The target was a DUF4399 domain-containing protein from Sphingomonadaceae.

Target sequence: MRFGSLTLAAALLLATPALAEVPIDPGQTATIRLSPQGELAYPVAPVPPHAPANHGAILSVDIDEPGLYHVALGAPGWIDVYRDGKPLASTGHRHGEPGSSIAKIVDFELAVGHYTLALSGMTGGEVSVSVSR

Starting minibinder sequence: MDMVKYITSRLLQYVGDFADKVEIEVYEDEELGLVFKIYAYVDGKLKVYKYYAKENKLEEVEV

This is the structural model for those sequences.
Amino acid sequence: MRFGSLTLAAALLLATPALAEVPIDPGQTATIRLSPQGELAYPVAPVPPHAPANHGAILSVDIDEPGLYHVALGAPGWIDVYRDGKPLASTGHRHGEPGSSIAKIVDFELAVGHYTLALSGMTGGEVSVSVSR
Amino acid sequence: MDMVKYITSRLLQYVGDFADKVEIEVYEDEELGLVFKIYAYVDGKLKVYKYYAKENKLEEVEV
Repeated sequence: MRFGSLTLAAALLLATPALAEVPIDPGQTATIRLSPQGELAYPVAPVPPHAPANHGAILSVDIDEPGLYHVALGAPGWIDVYRDGKPLASTGHRHGEPGSSIAKIVDFELAVGHYTLALSGMTGGEVSVSVSR
Repeated sequence: MDMVKYITSRLLQYVGDFADKVEIEVYEDEELGLVFKIYAYVDGKLKVYKYYAKENKLEEVEV
């Protein structure tokens, strides 16, 4: 009891919560807390590099039906989707309607599987994210 | 994996934030690697960019 216990408590206060992928569900809107990009483990470095907006997030999503998916952000930013550590090409993008809560939509054709969804080039704070057909 | 297809889609996402029309040329340079030359038309005026994939560097170039 004299060793090890105090060390773990200190590590928890400085723990690296930003390293874990945050799971989200298709068809639901999630509110995501953004972290500095230097704290995030992007599978591929964001293209192109961004400044001064340098926040993002690493999310995961399971797709159980193939098809065209719309990834929507409630704020300006960039969206990448990866499978097995490899990036996917998007098939379209657009801005949200004026006055709506959506700033950007990026489209991806997805097969059934487990995906990483990465956000980059964003101002700090939080953002609404959704993945839908 | 088709990195040219991926990078092209990302650059279109980037330039589409401000351009009305975009054309992208891709070529490979012996020293620089893959280079993406981007013709962005903004209000009828041409702006040209180069993205150097090896360096992950984007620059605006004189036309």

All structures and effects on binding were computed predictions, plausible estimates rather than measurements.

The first mutant carried p.Gln13Met in the binder's first helix. Gln13 had rested against target Trp78, Lys104 and Val106, with hydrogen bonds to Lys104 and the Ile79 backbone. The mutant ranked lower, and the starting design remained the parent sequence. No reliable binding pose was found, probably because methionine could not replace the amide's hydrogen bonds.

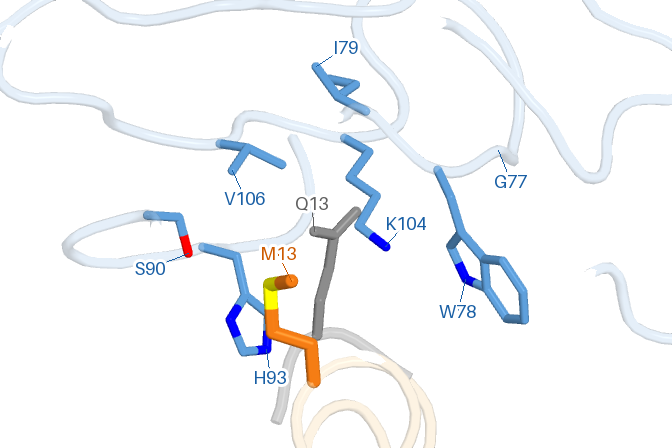
Binder p.Gln13Met near target Trp78, Ile79, Lys104 and Val106, with the old side chain gray, the new one orange and target residues blue. Each close-up shows one of several predicted models, with close polar atoms joined by dashes; some don't hold up in repeat predictions, and the text doesn't count them.

Next, p.Ser9Ala was paired with p.Asp17Leu. On the binder helix, Ser9 had touched target Ala89 and hydrogen-bonded to the Ser90 backbone, while binder Asp17 had formed a hydrogen bond with target His95 and a salt bridge with Lys104. The pair was computed to be unfavorable. The binder's placement became uncertain, plausibly through the loss of polar bonds at either site.

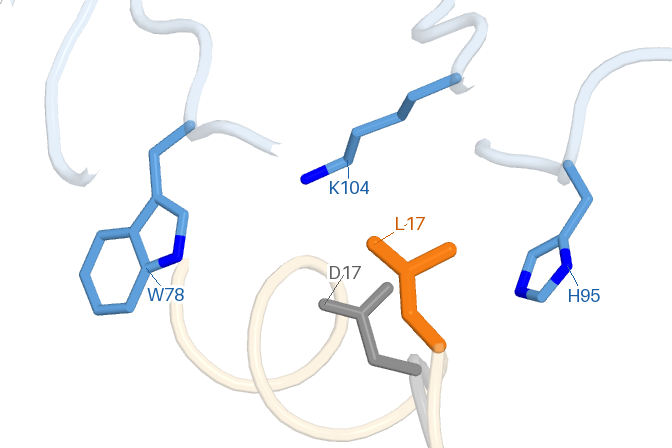
Binder p.Asp17Leu beside target Trp78, His95 and Lys104.

Another mutant combined p.Arg10Met in the helix with p.Phe36Tyr in the second strand. Arg10 had contacted target Val47 and Trp78, hydrogen-bonded to the Val47 backbone and formed a salt bridge with Asp80; binder Phe36 had no stable target contact. The modelled interface improved, and both substitutions entered the parent sequence. Binder Met10 only grazed target Asp80, binder Tyr36 made no lasting contact, and binder Tyr14 and Leu58 lost touch with target Pro48. These contacts did not explain the gain.

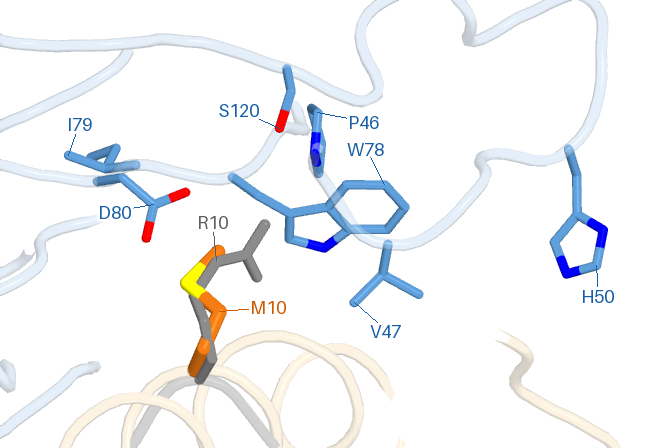
Binder p.Arg10Met with target Val47, Trp78 and Asp80.

The substitution p.Tyr14Val altered a helix residue that had lain against target Val47 and Trp78. This mutant ranked far higher and became the parent sequence. Valine kept both partners, suggesting that a compact hydrophobic side chain fitted this nonpolar patch better than a bulky ring.

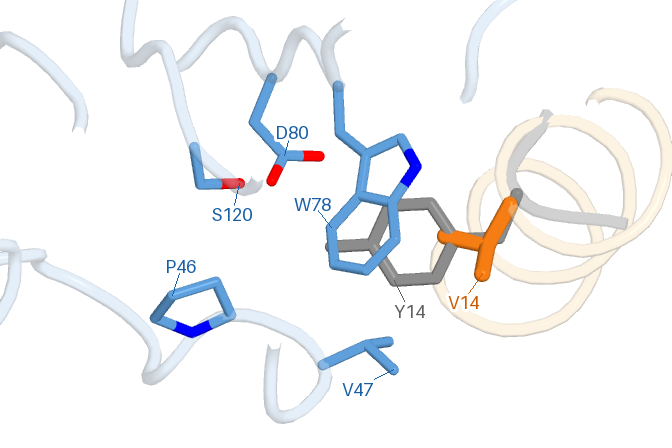
Binder p.Tyr14Val facing target Val47 and Trp78.

The substitutions p.Ile7Arg, in the helix, and p.Leu32Lys, in a loop, replaced residues without persistent target contacts. The mutant was superior by the score, and both were carried forward. Binder Arg7 brushed target Val44 and Ala45, binder Lys32 stayed outside the interface, and binder Leu58 lost contact with target Val47. Charges may have suited these presumably exposed sites, but the contacts offered no clear explanation.

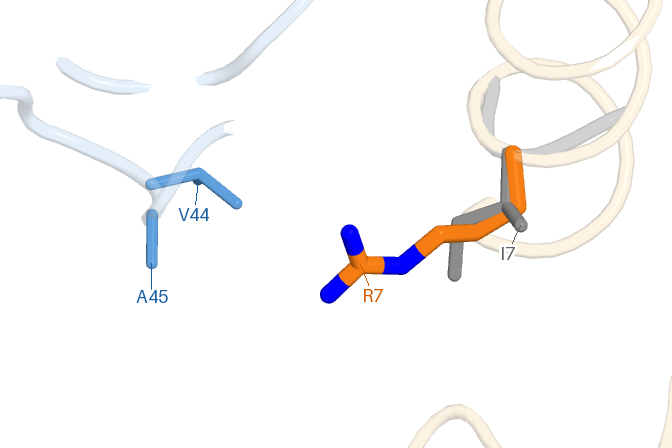
Binder p.Ile7Arg near target Val44 and Ala45.

In p.Tyr6Leu, the original helix residue had hydrogen-bonded to target Asp80 and leaned on Asp80 and Pro87. The modelled interface deteriorated sharply, and the parent sequence was kept. The mutant could not be placed with confidence. Leucine lacked both the hydroxyl that bonded to the carboxylate and the flat ring suited to proline, and either loss may have mattered.

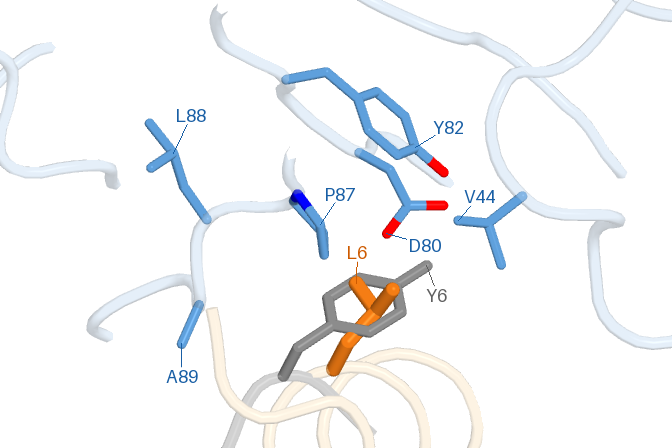
Binder p.Tyr6Leu with target Asp80, Tyr82 and Pro87.

The next mutant joined p.Met1Asp to p.Val14Tyr. The binder's N-terminal Met1 had touched target Lys86 and Pro87, and its Val14 had met target Val47 and Trp78. The mutant ranked below the parent sequence. On the binder, Asp1 held no steady contact, Tyr14 kept valine's partners, and Met10 lost its packing against target Asp80. Lost nonpolar contact at the terminus, renewed bulk at position 14, or both could have been responsible.

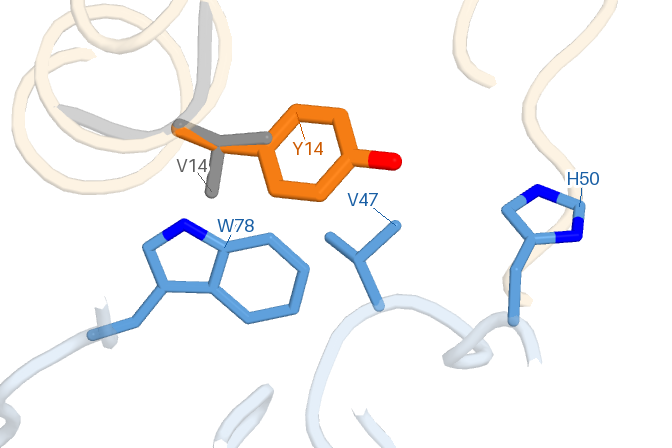
Binder p.Val14Tyr beside target Val47, His50 and Trp78.

At the binder's C-terminus, p.Val63Ala shortened a residue with no sustained target contact. The ranking was essentially unchanged, and the substitution was not retained. Alanine likewise stayed clear of the target, as expected of a site remote from the interface.

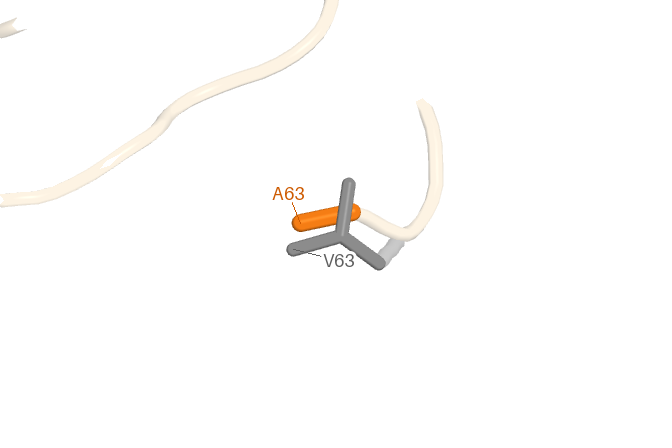
Binder p.Val63Ala, with no target residue close enough to draw.

The substitution p.Arg7Leu was then combined with p.Val14Tyr. Arg7 had lightly touched target Val44 and Ala45, while binder Val14 had sat against target Val47 and Trp78. This mutant was markedly inferior by the score. Binder Leu7 made no regular contact, and binder Tyr14 kept only target Trp78. A poorly fitting ring was again plausible, although its effect could not be separated from that of removing arginine.

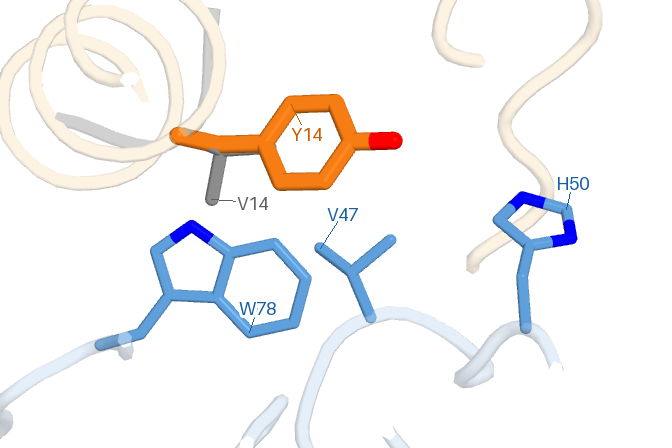
Target Val47, His50 and Trp78 around binder p.Val14Tyr.

Aromatic side chains were introduced by p.Met1Phe and p.Val14Trp. The methionine had contacted target Lys86 and Pro87, and the valine target Val47 and Trp78. The combination was computed to be strongly unfavorable. The new rings retained only target Pro87 and Trp78, respectively. Binder Gln13 and Leu58 gained contacts, but binder Met3 and Ser9 lost their packing against target Pro87 and Ser90, suggesting that the larger residues shifted the helix.

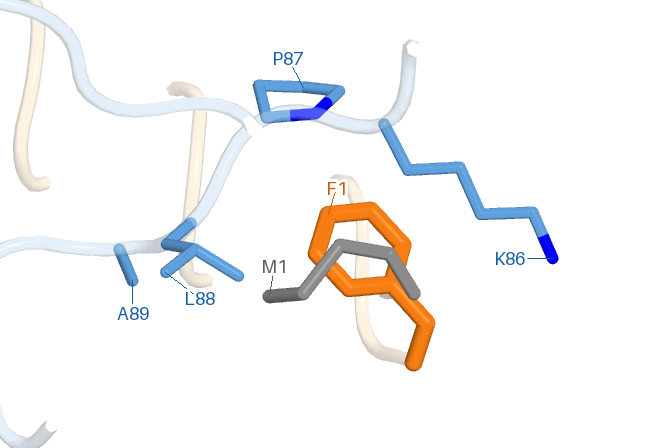
Binder p.Met1Phe near target Lys86 and Pro87.

A further mutant carried p.Met10Arg and p.Gln13Ser. Met10 had rested on target Asp80, and binder Gln13 had bonded to target Ile79 and Lys104 while touching Trp78 and Val106. It ranked far lower than the parent sequence, and no dependable pose emerged. Serine was probably too short to reach glutamine's partners, though the arginine may also have contributed.

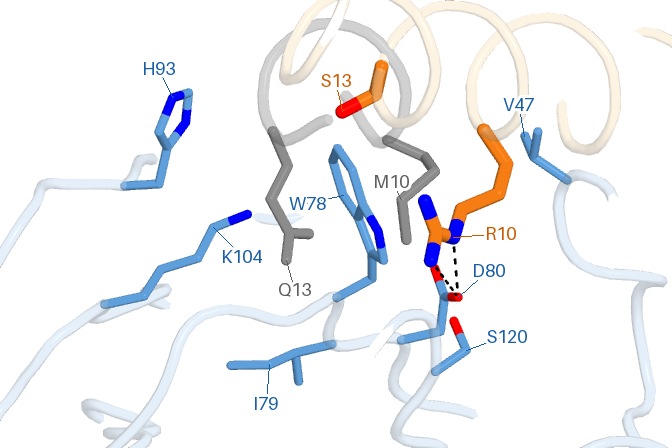
Binder p.Met10Arg and p.Gln13Ser with target Trp78, Ile79, Asp80 and Lys104.

The substitution p.Val14Tyr was also paired with p.Leu58Val in the fourth strand. Val14 had contacted target Val47 and Trp78, whereas binder Leu58 had only skimmed target Val47. The modelled interface deteriorated. Both new residues kept the same partners, so the contacts did not account for the decline, although it agreed with the earlier preference for valine at position 14.

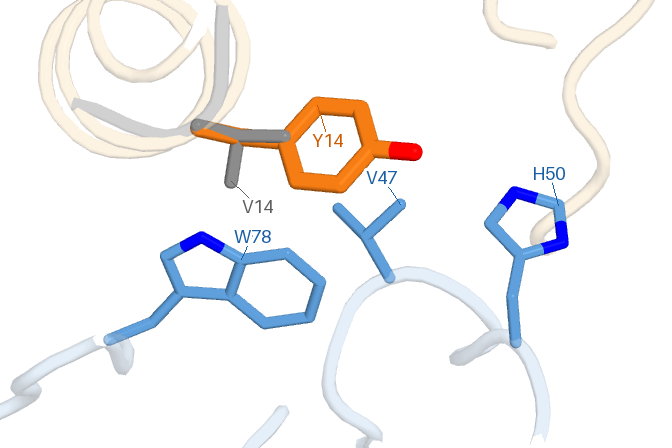
Binder p.Val14Tyr shown with target Val47, His50 and Trp78.

Next came p.Met1Pro with p.Asn56Trp. Met1 had lain against target Lys86 and Pro87, and Asn56, on the binder's fourth strand, had touched target Pro48 and hydrogen-bonded to the Pro46 backbone. The mutant was inferior by the score. These contacts all persisted, and the tryptophan also reached target Ala45 and Pro49. Broader contact therefore did not guarantee a better prediction, and the cause remained unclear.

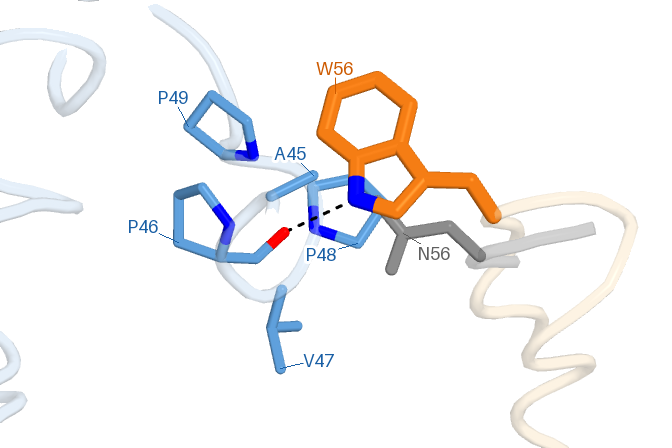
Binder p.Asn56Trp alongside target Ala45, Pro46, Pro48 and Pro49.

The substitution p.Asp2Glu lengthened a residue in the binder's N-terminal loop that had no stable target contact. It was computed to be highly unfavorable, and the binding pose became uncertain. Direct contacts offered no reason. Aspartate often caps the start of a helix better than glutamate, so an effect on the binder's own structure was one possibility.

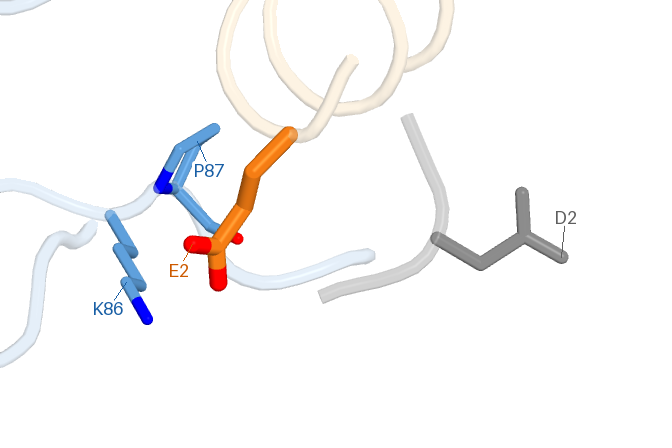
Binder p.Asp2Glu, laid onto the parent's pose, near target Lys86 and Pro87.

Within the helix, p.Lys5Ala accompanied p.Val14Met. The lysine had leaned on target Ala89, and the valine on target Val47 and Trp78. The mutant ranked lower. Binder Ala5 scarcely reached target Ala89, binder Met14 kept both partners, and binder Tyr51 and Leu58 gained contact with target Val47. Reduced packing at position 5 or a longer, more flexible chain at position 14 may have outweighed those additions.

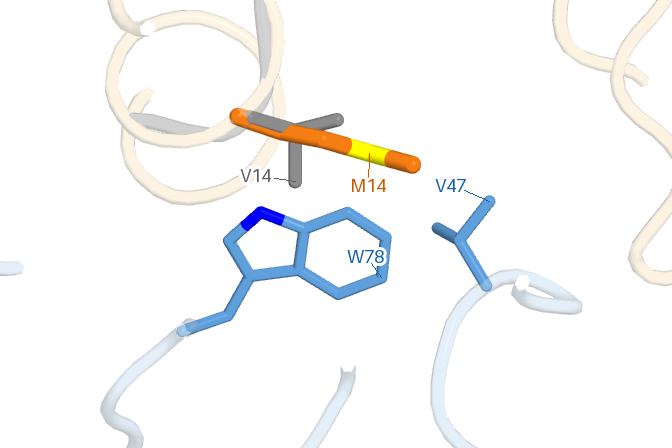
Binder p.Val14Met facing target Val47 and Trp78.

In the mutant with p.Met1Asp and p.Met10Arg, the terminal methionine had touched target Lys86 and Pro87, and the helical one target Asp80. The modelled interface deteriorated. Binder Asp1 had no consistent partner, binder Arg10 touched target Pro46 and Val47 and hydrogen-bonded to the Ala45 backbone, and binder Leu58 reached target Val47. The arginine did not recover its original salt bridge, so an unpaired charge or the lost terminal packing could have been costly.

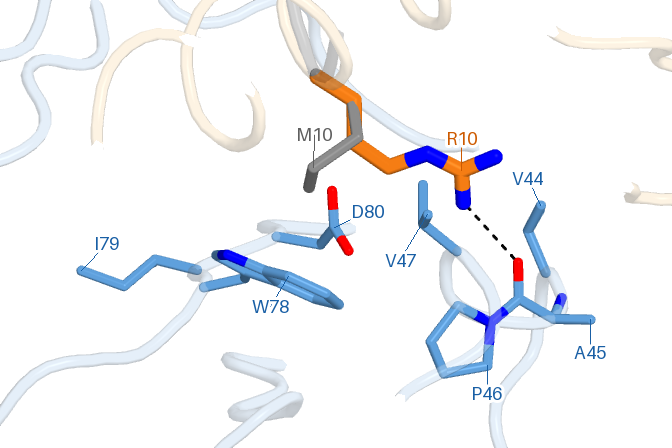
Binder p.Met10Arg with target Ala45, Pro46, Val47 and Asp80.

Charged residues entered the helix through p.Tyr6Lys and p.Gln13Glu. The tyrosine had engaged target Asp80 and Pro87, and the glutamine target Trp78, Ile79, Lys104 and Val106. The mutant ranked much lower and had no well-defined placement. Although each new charge was opposite to that of a nearby target residue, this apparently could not replace the original packing and hydrogen bonds.

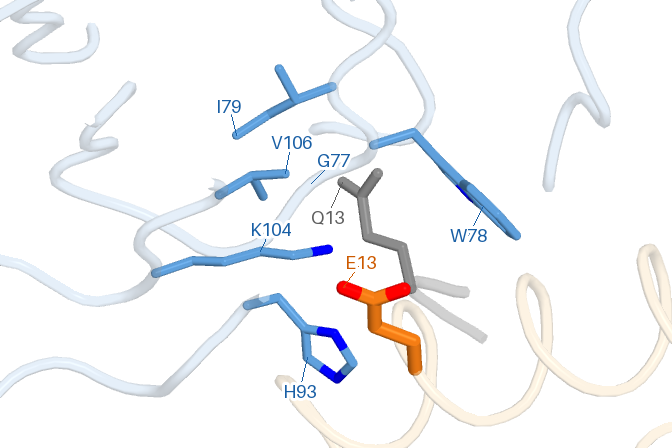
Binder p.Gln13Glu near target Trp78, Ile79, Lys104 and Val106.

The best design overall carried p.Ile7Arg, p.Arg10Met, p.Tyr14Val, p.Leu32Lys and p.Phe36Tyr. It ranked far higher than the starting design, and its interface was predicted with confidence.

Final sequence: MDMVKYRTSMLLQVVGDFADKVEIEVYEDEEKGLVYKIYAYVDGKLKVYKYYAKENKLEEVEV

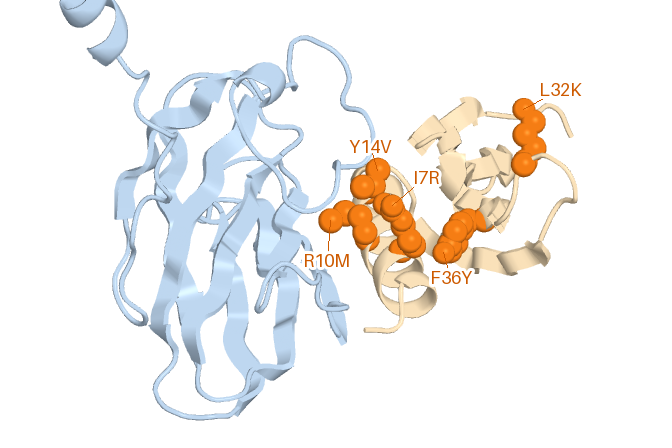
The final complex, with the target pale blue, the binder pale orange and the substituted side chains as orange spheres.

The predictions favored a binder helix that combined specific hydrogen bonds with compact hydrophobic contact. Binder Tyr6 supplied a hydroxyl and a ring for target Asp80 and Pro87, and binder Gln13 a neutral amide for target Lys104 and the Ile79 backbone. The clearest gain came from a small nonpolar residue, binder Val14, against target Val47 and Trp78.

Evidence from paired substitutions was less direct. It favored keeping methionine at binder positions 1 and 10, lysine at 5, a serine hydroxyl at 9 for the target Ser90 backbone, a carboxylate at 17 for target Trp78 and Lys104, and asparagine at 56 beside target Pro46. The predictions disfavored bulky residues at binder position 14 and every tested replacement of binder Tyr6 or Gln13. They also favored preserving binder Asp2, where even a conservative substitution carried a large computed penalty.